Designing a nanobody against the glucose-specific EIIA component

The starting design is a 112-residue nanobody that sits against the glucose-specific EIIA component of the bacterial phosphotransferase system, touching it mainly through CDR2.

The target sequence: MSETLILKAPVSGVVYPLERVPDPVFAQKLVGDGLSVDPTDSCLRAPCAGEVIHVHPASHALTLRTAEGVEVLMHIGIDTVSMKGAGFTPRVKAGDRVETGAPLIDFDLDAVATQAKSLLTQIIITSL

The starting nanobody: EVQLVESGGGLVQAGGSLRLSCVASGIDLELRAMAWYRQPPGNERDWVATIFEDFLFYADSVKGRFTVSRDNAKNTLYLQMNSLEPEDTATYYCWDGQNKIWGQGTLVTVSS

Modelled complex:
């Protein structure tokens, strides 16, 4: 049986084509396909129900797996790994089950805007 | 200039284990999405695993058996291969997608 996965926007903002993101890892789809959002709020929320598989120790990114086995990477900003956790507060940990809309990561939008290369936040299907 | 050198391939019996290494020069692996691919005899290269930051991604055929990792101090990418099967026989390559650079490859042969 063929199933359609519906993803809700994990953060409010303006949708931005993945190919135009200023990072070749994302723009060239080296880790998967998806889209980016230029955020207007500061809480990353679950785009679908699933299990949290991994939260980066610096808390700027995480992966979620759906019941169907689809893996979703959400990566706040560009080069935000270099902030080493400053401005990011995880609301979840690996192993947690979440529903659509559940808060995942709070982030300091102003800190990301001033310290990172970009605010553009990626939502990537990595299981394709 | 970027250079990737794989090593650790060899002949191993089915059910065995092997660890491949990919030593990089001219790039900083910590900041890269790096991948392992394999090319079975007479076939095209197939994706095996990717590491990006500390996120790890695997092809379905190797999940639970293979582990990719990186040692940033040694600028070296690893592929730990456990529970090897004859269908894992291939030349294994590391890949830097940003520079589109392949290593020379290391041959893994799994005998039954």
């Amino acid at each position: 049986m063929s199933e359609t996965l519906i993803l809700k926007a994990p953060v409010s903002g303006v949708v931005y084509p993945l190919e135009r993101v200023p990072d070749p890892v994302f723009a060239q789809k080296l880790v998967g396909d998806g889209l980016s959002v230029d955020p207007t709020d500061s809480c990353l929320r679950a785009p679908c129900a699933g299990e949290v598989i991994h939260v980066h120790p610096a808390s700027h990114a995480l992966t979620l797996r759906t019941a169907e086995g689809v893996e979703v990477l959400m990566h706040i900003g560009i080069d935000t790994v270099s902030m080493k956790g400053a401005g990011f507060t995880p609301r979840v940990k690996a192993g947690d089950r979440v529903e659509t809309g559940a808060p995942l990561i709070d982030f300091d939008l102003d800190a990301v805007a001033t310290q990172a290369k970009s605010l553009l936040t990626q939502i990537i299907i990595t299981s394709l | 200039e970027v250079q990737l050198v794989e090593s650790g391939g060899g002949l191993v019996q089915a059910g065995g284990s092997l660890r491949l290494s990919c030593v990089a020069s001219g790039i900083d692996l910590e900041l890269r999405a790096m991948a392992w691919y394999r090319q079975p005899p007479g076939n095209e290269r197939d994706w095996v695993a990717t590491i990006f930051e500390d996120f790890l991604f695997y092809a379905d055929s190797v999940k639970g058996r293979f582990t990719v990792s990186r040692d940033n101090a040694k600028n070296t990418l690893y592929l730990q291969m456990n529970s090897l099967e004859p269908e894992d026989t291939a030349t294994y390559y590391c890949w830097d997608g940003q520079n589109k650079i392949w290593g020379q490859g290391t041959l893994v042969t799994v005998s039954s």

Numbering runs sequentially along each chain, without an antibody scheme. Binder F52 lies against target V25, F26, V31 and H75, while binder E53, D54 and F55 meet a histidine-rich surface and binder F57 covers target V31 and T126. From the other loops, binder A33, Q98 and K100 reach target V25, P24 and Q28, respectively.

All structures and binding effects here come from computation, not measurement. Each design is built from, and compared with, the best one so far, called the parent sequence.

Is F52->L a gain, a loss or a wash? A predicted loss. Leucine still touches target F26 and V31 but no longer reaches V25 or H75, suggesting that the broad aromatic ring fills this site better. The parent sequence stays.

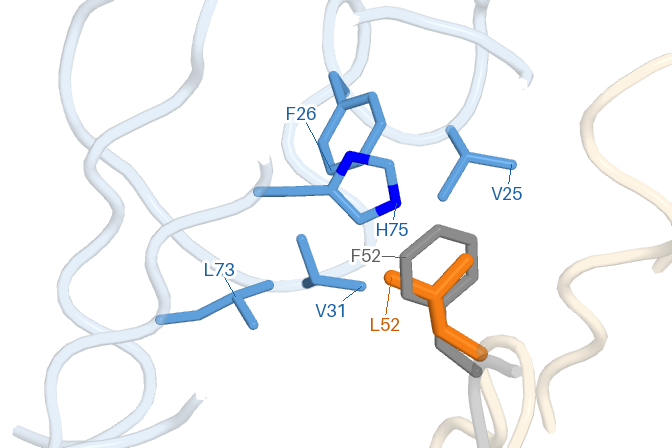
F52->L beside target V25, F26, V31 and H75, with the old side chain gray, the new one orange and target residues blue. Each close-up shows one of several predicted models, with close polar atoms joined by dashes; some don't hold up in repeat predictions, and the text doesn't count them.

How do L31->N and Q98->Y alter the interaction with the target? They enhance it in the prediction, and both are carried forward. Binder N31 reaches target V81, where leucine had no steady contact, and binder Y98 rests on target P24 as glutamine did. Aromatic rings often pack well against proline, but either change could be responsible.

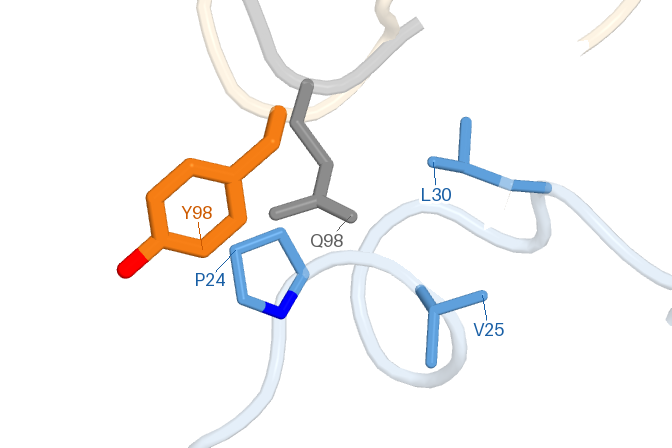
Q98->Y with target P24, V25 and L30.

How is the favorability of binding affected by D28->I and A33->G? It is predicted to rise, and this design becomes the parent sequence. Binder position 28 has no lasting target contact either way, and G33 only grazes target V25, where alanine packed. Binder T50 gains a hydrogen bond to the backbone of target L30, while binder K100 loses its bond to target Q28. Removing a methyl group may let the surfaces settle differently, though neither change is tested alone.

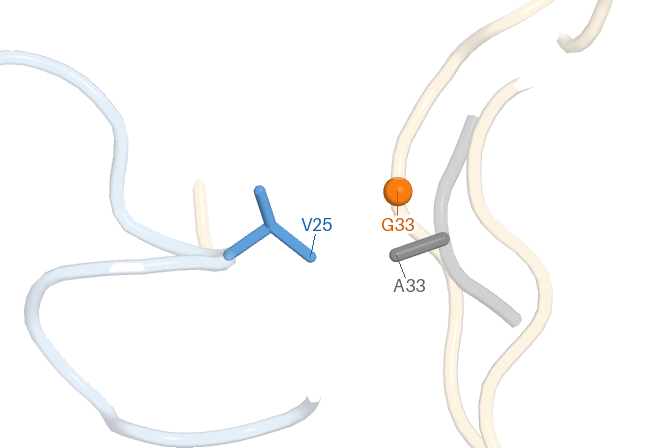
A33->G next to target V25.

Do G33->A and G97->I give the target a stronger partner than the parent sequence? No, a weaker one is predicted. Alanine again presses on target V25, and isoleucine trades glycine's backbone hydrogen bond to target Q28 for packing against P24, Q28 and L30. Binder T50 and W95 lose their hydrogen bonds to target L30 and Q28. This pair alone cannot show which change costs more.

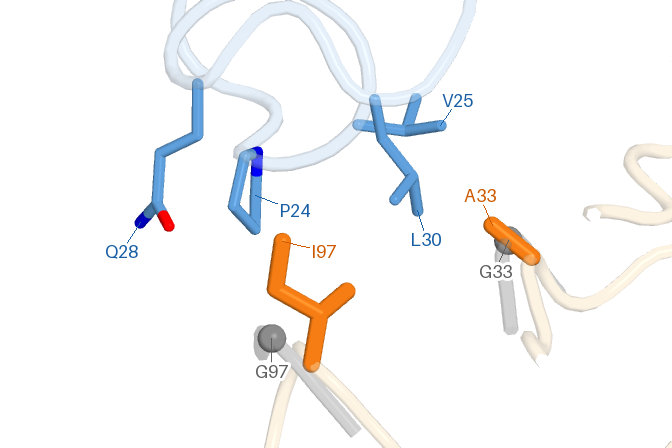
G33->A and G97->I among target P24, V25, Q28 and L30.

Gain, loss or wash for G33->K with E53->A? A large predicted loss. No reliable bound arrangement emerges, so the new contacts are unknown. Alanine cannot make glutamate's hydrogen bonds to target H60 and H75, and lysine may crowd target V25.

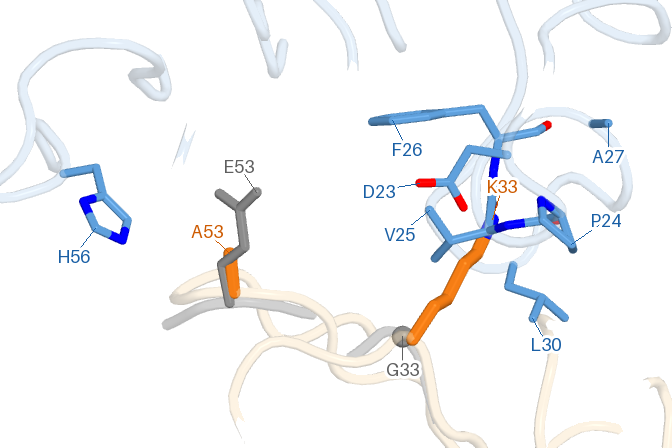
G33->K and E53->A laid onto the parent's pose, near target V25, F26, L30 and H56.

What does E53->N do to the interaction? It greatly diminishes the modelled interaction, leaving the nanobody's placement uncertain. Asparagine can form hydrogen bonds, but it is shorter than glutamate and uncharged, so it probably cannot bridge target H60 and H75 in the same way.

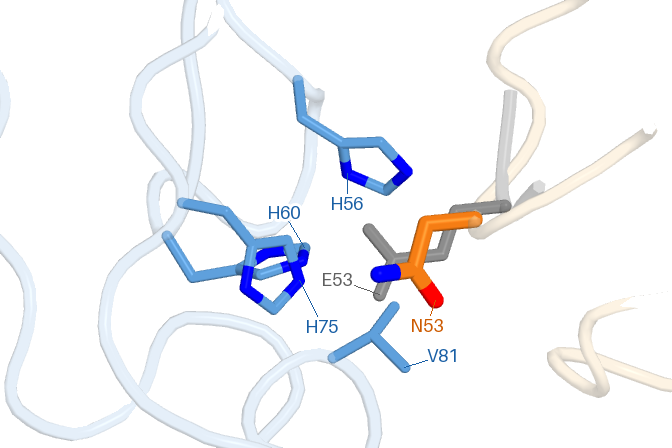
E53->N with target H56, H60, H75 and V81.

How does the favorability of binding respond to D54->R? The computed favorability falls sharply. Aspartate hydrogen-bonds to target H54 and lies against H56. With arginine, the nanobody docks differently, and this residue meets target S2, E3 and L5 and forms a salt bridge with E68. A long, positive side chain apparently suits the original site poorly.

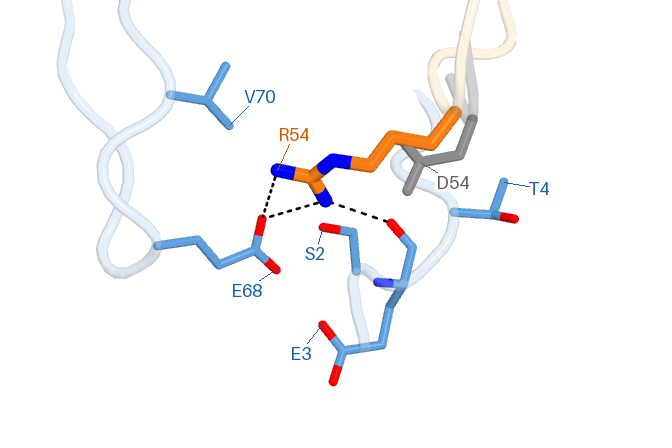
D54->R near target S2, E3 and E68, with the parent laid onto this design's pose.

Does G33->K alone make a stronger partner? No, a much weaker one by prediction, with no dependable docking position. Lysine is therefore damaging even with binder E53 intact, plausibly because there is little room where glycine brushes target V25.

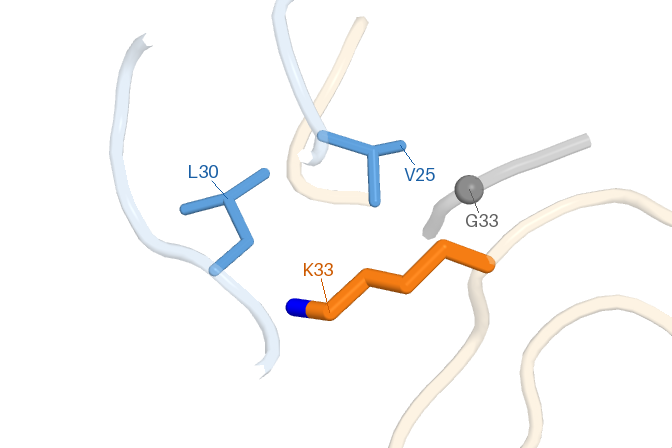
G33->K beside target V25 and L30.

Are F52->L and F55->V together a gain, a loss or a wash? A large computed loss. Binder L52 still touches target V25, F26 and V31, though not H75. Binder V55 merely skims target H54, whereas phenylalanine covered H54, H56, A61 and L73. CDR3 also loses hydrogen bonds to target Q28. Shrinking both rings probably leaves too much surface uncovered.

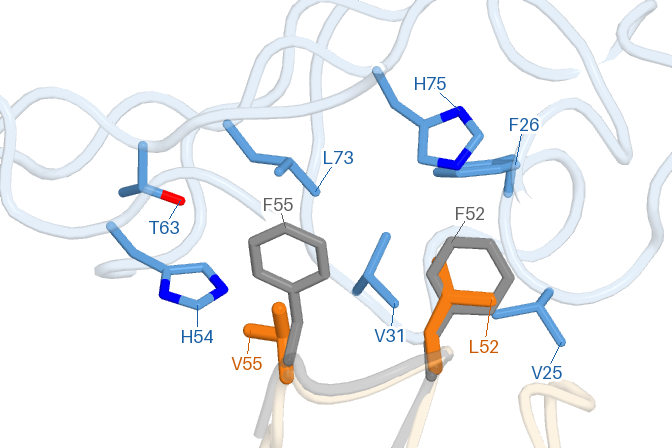
F52->L and F55->V with target V25, F26, V31, H54, L73 and H75.

How is the interaction altered by N31->Y and W95->H? It is predicted to be greatly diminished. Tyrosine keeps asparagine's contact with target V81, while histidine loses tryptophan's hydrogen bond to target Q28 and finds no steady replacement. The tryptophan may also support the binder's own loops, but the two changes cannot be separated.

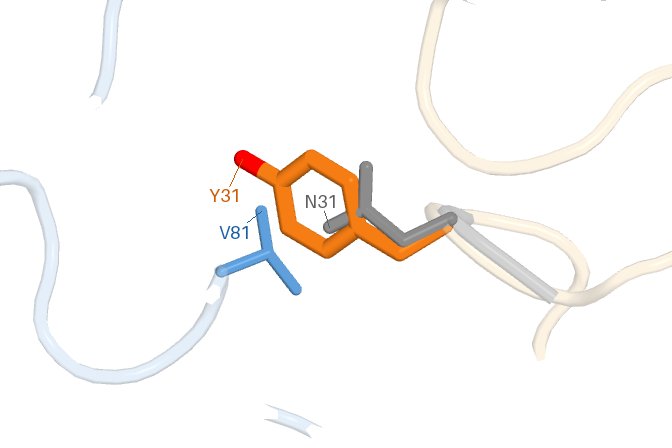
N31->Y next to target V81.

What happens to the favorability of binding with D54->H? It goes down in the prediction. The binder's new histidine hydrogen-bonds to target H56 and touches P57, giving up aspartate's bond to target H54. A small acidic group seems the better match for these target histidines.

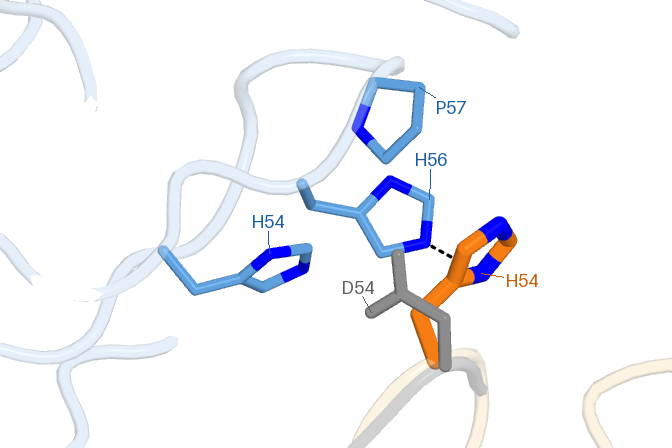
Binder D54->H with target H54, H56 and P57.

Would E53->L give the target a stronger partner? No, it is expected to be weaker. Leucine lies against target H56 and V81 but cannot hydrogen-bond to H60 and H75. Nonpolar contact apparently does not make up for glutamate's polar pairing.

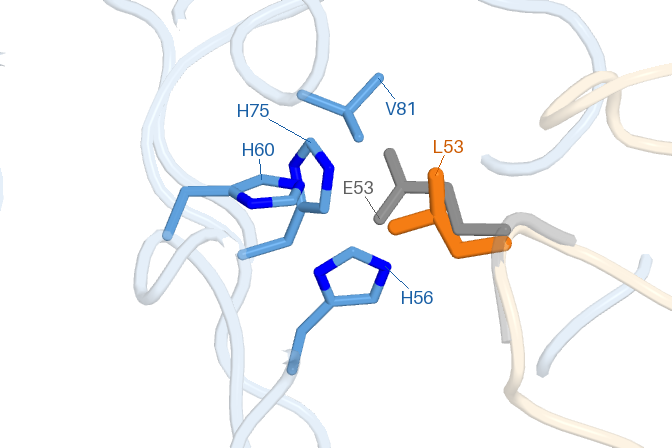
E53->L among target H56, H60, H75 and V81.

A quick check on T50->L: gain, loss or wash? A modelled loss. Leucine touches target L30 and V31 but lacks the hydroxyl that bonds threonine to the backbone of target L30. Binder W95 also lets go of target Q28. The bond to the backbone seems worth more than the added packing.

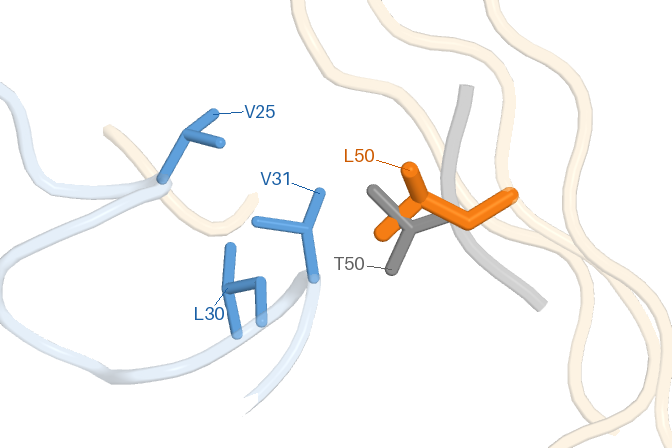
T50->L beside target V25, L30 and V31.

How does G97->I alone alter the interaction? The predicted interaction is enhanced, and the change joins the parent sequence. Isoleucine packs against target P24, Q28 and L30, while binder A35 and Y98 gain contacts with target L30 and V25. This appears to outweigh the hydrogen bonds to target Q28 lost from binder positions 97 and 95. It also points to G33->A as the liability when the two came together.

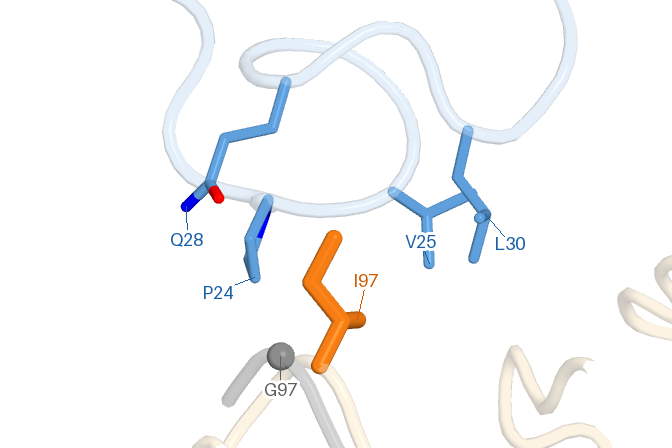
G97->I with target P24, V25, Q28 and L30.

How does E53->N affect the favorability of binding in this parent sequence? The predicted favorability drops steeply again, and the nanobody has no convincing placement. The added CDR3 packing apparently cannot replace glutamate's bonds to target H60 and H75.

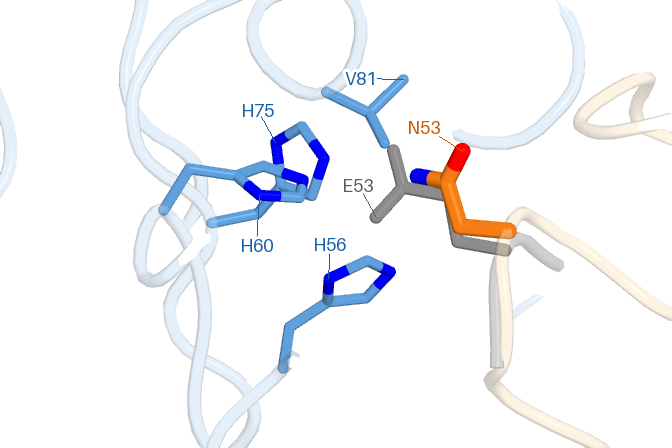
E53->N near target H56, H60, H75 and V81.

Do T50->V and Y98->M make a stronger partner? No, a far weaker one is predicted. Valine resembles threonine in shape but loses the hydrogen bond to the backbone of target L30. Methionine keeps contact with target P24 but gives up tyrosine's hydrogen bond to D23 and its packing against D23 and V25. Both losses may contribute.

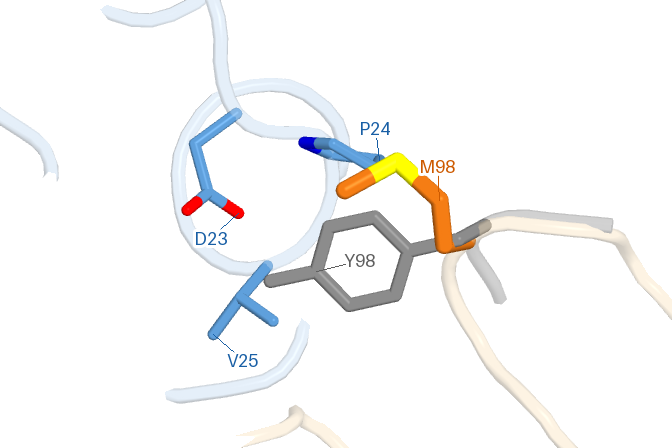
Y98->M beside target D23, P24 and V25.

Does F55->R come out as a gain, a loss or a wash? A computed loss. Arginine hydrogen-bonds to target T63 and forms a salt bridge with E71, but abandons the ring's contacts with target H56, A61, L62 and L73. Covering this partly nonpolar patch seems to matter more than pairing charges.

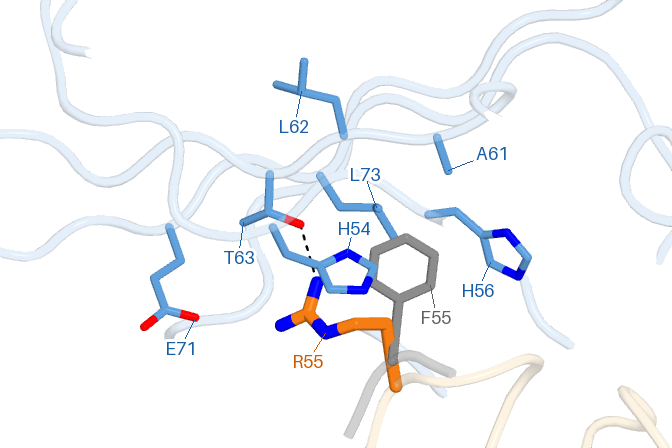
F55->R with target H54, A61, T63, E71 and L73.

What do T50->V and D54->V do to the interaction? They severely diminish it in the prediction, and no trustworthy complex emerges. Valine side chains cannot supply the former hydrogen bonds to target L30 and H54, a plausible cause, though each change's share is unknown.

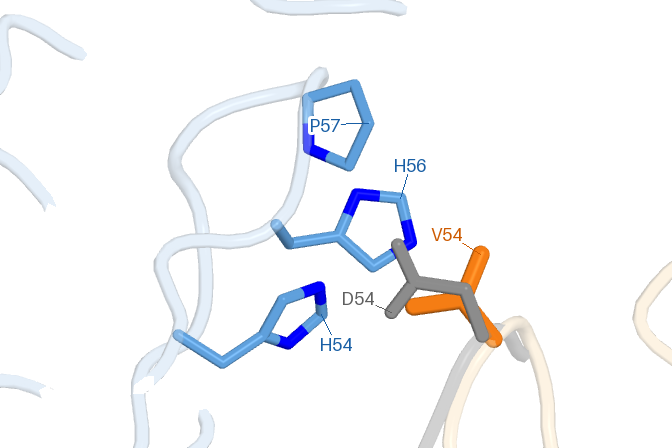
D54->V near target H54, H56 and P57.

How is the favorability of binding affected by F57->Q and Y58->I? It is computed to go down. Glutamine keeps phenylalanine's contacts with target V31 and T126 and adds hydrogen bonding to the target backbone there, while binder position 58 makes no steady contact before or after. Binder A35 and F55 lose some packing, but the contacts do not clearly explain the result.

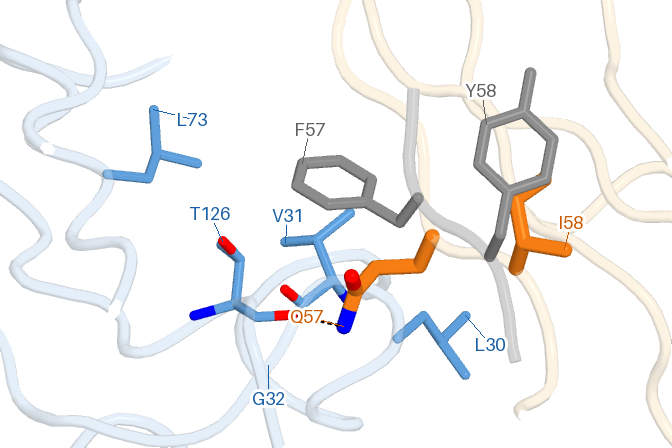
F57->Q and Y58->I with target L30, V31, L73 and T126.

The best design overall carries D28->I, L31->N, A33->G, G97->I and Q98->Y. It is predicted to bind far better than the start, with a confidently modelled interface.

Its sequence: EVQLVESGGGLVQAGGSLRLSCVASGIILENRGMAWYRQPPGNERDWVATIFEDFLFYADSVKGRFTVSRDNAKNTLYLQMNSLEPEDTATYYCWDIYNKIWGQGTLVTVSS

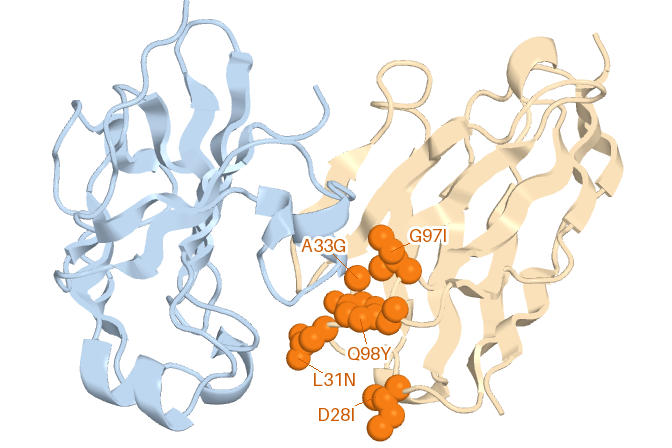
The final complex, with the target pale blue, the binder pale orange and side chains that differ from the start as orange spheres.

What does this target want from a binder? The predictions favor a CDR2 that combines acidic and aromatic side chains. Binder E53 pairs with target H60 and H75, and binder D54 with target H54. Binder F52 covers target V25 and F26, binder F55 spreads over the strand surface around target A61 and L73, and the hydroxyl of binder T50 reaches the backbone of target L30. In CDR3, they favor a nonpolar I97 against target P24, Q28 and L30, provided binder position 33 stays glycine. Binder N31, F57, W95 and Y98 also belong to the favored design, though their evidence comes only from paired changes.

The predictions argue against adding a side chain at binder position 33, replacing either acid, exchanging the rings at 52 and 55 for the nonaromatic residues tried, or making position 50 purely nonpolar. A new hydrogen bond or salt bridge is no assurance of better predicted binding when it displaces those contacts.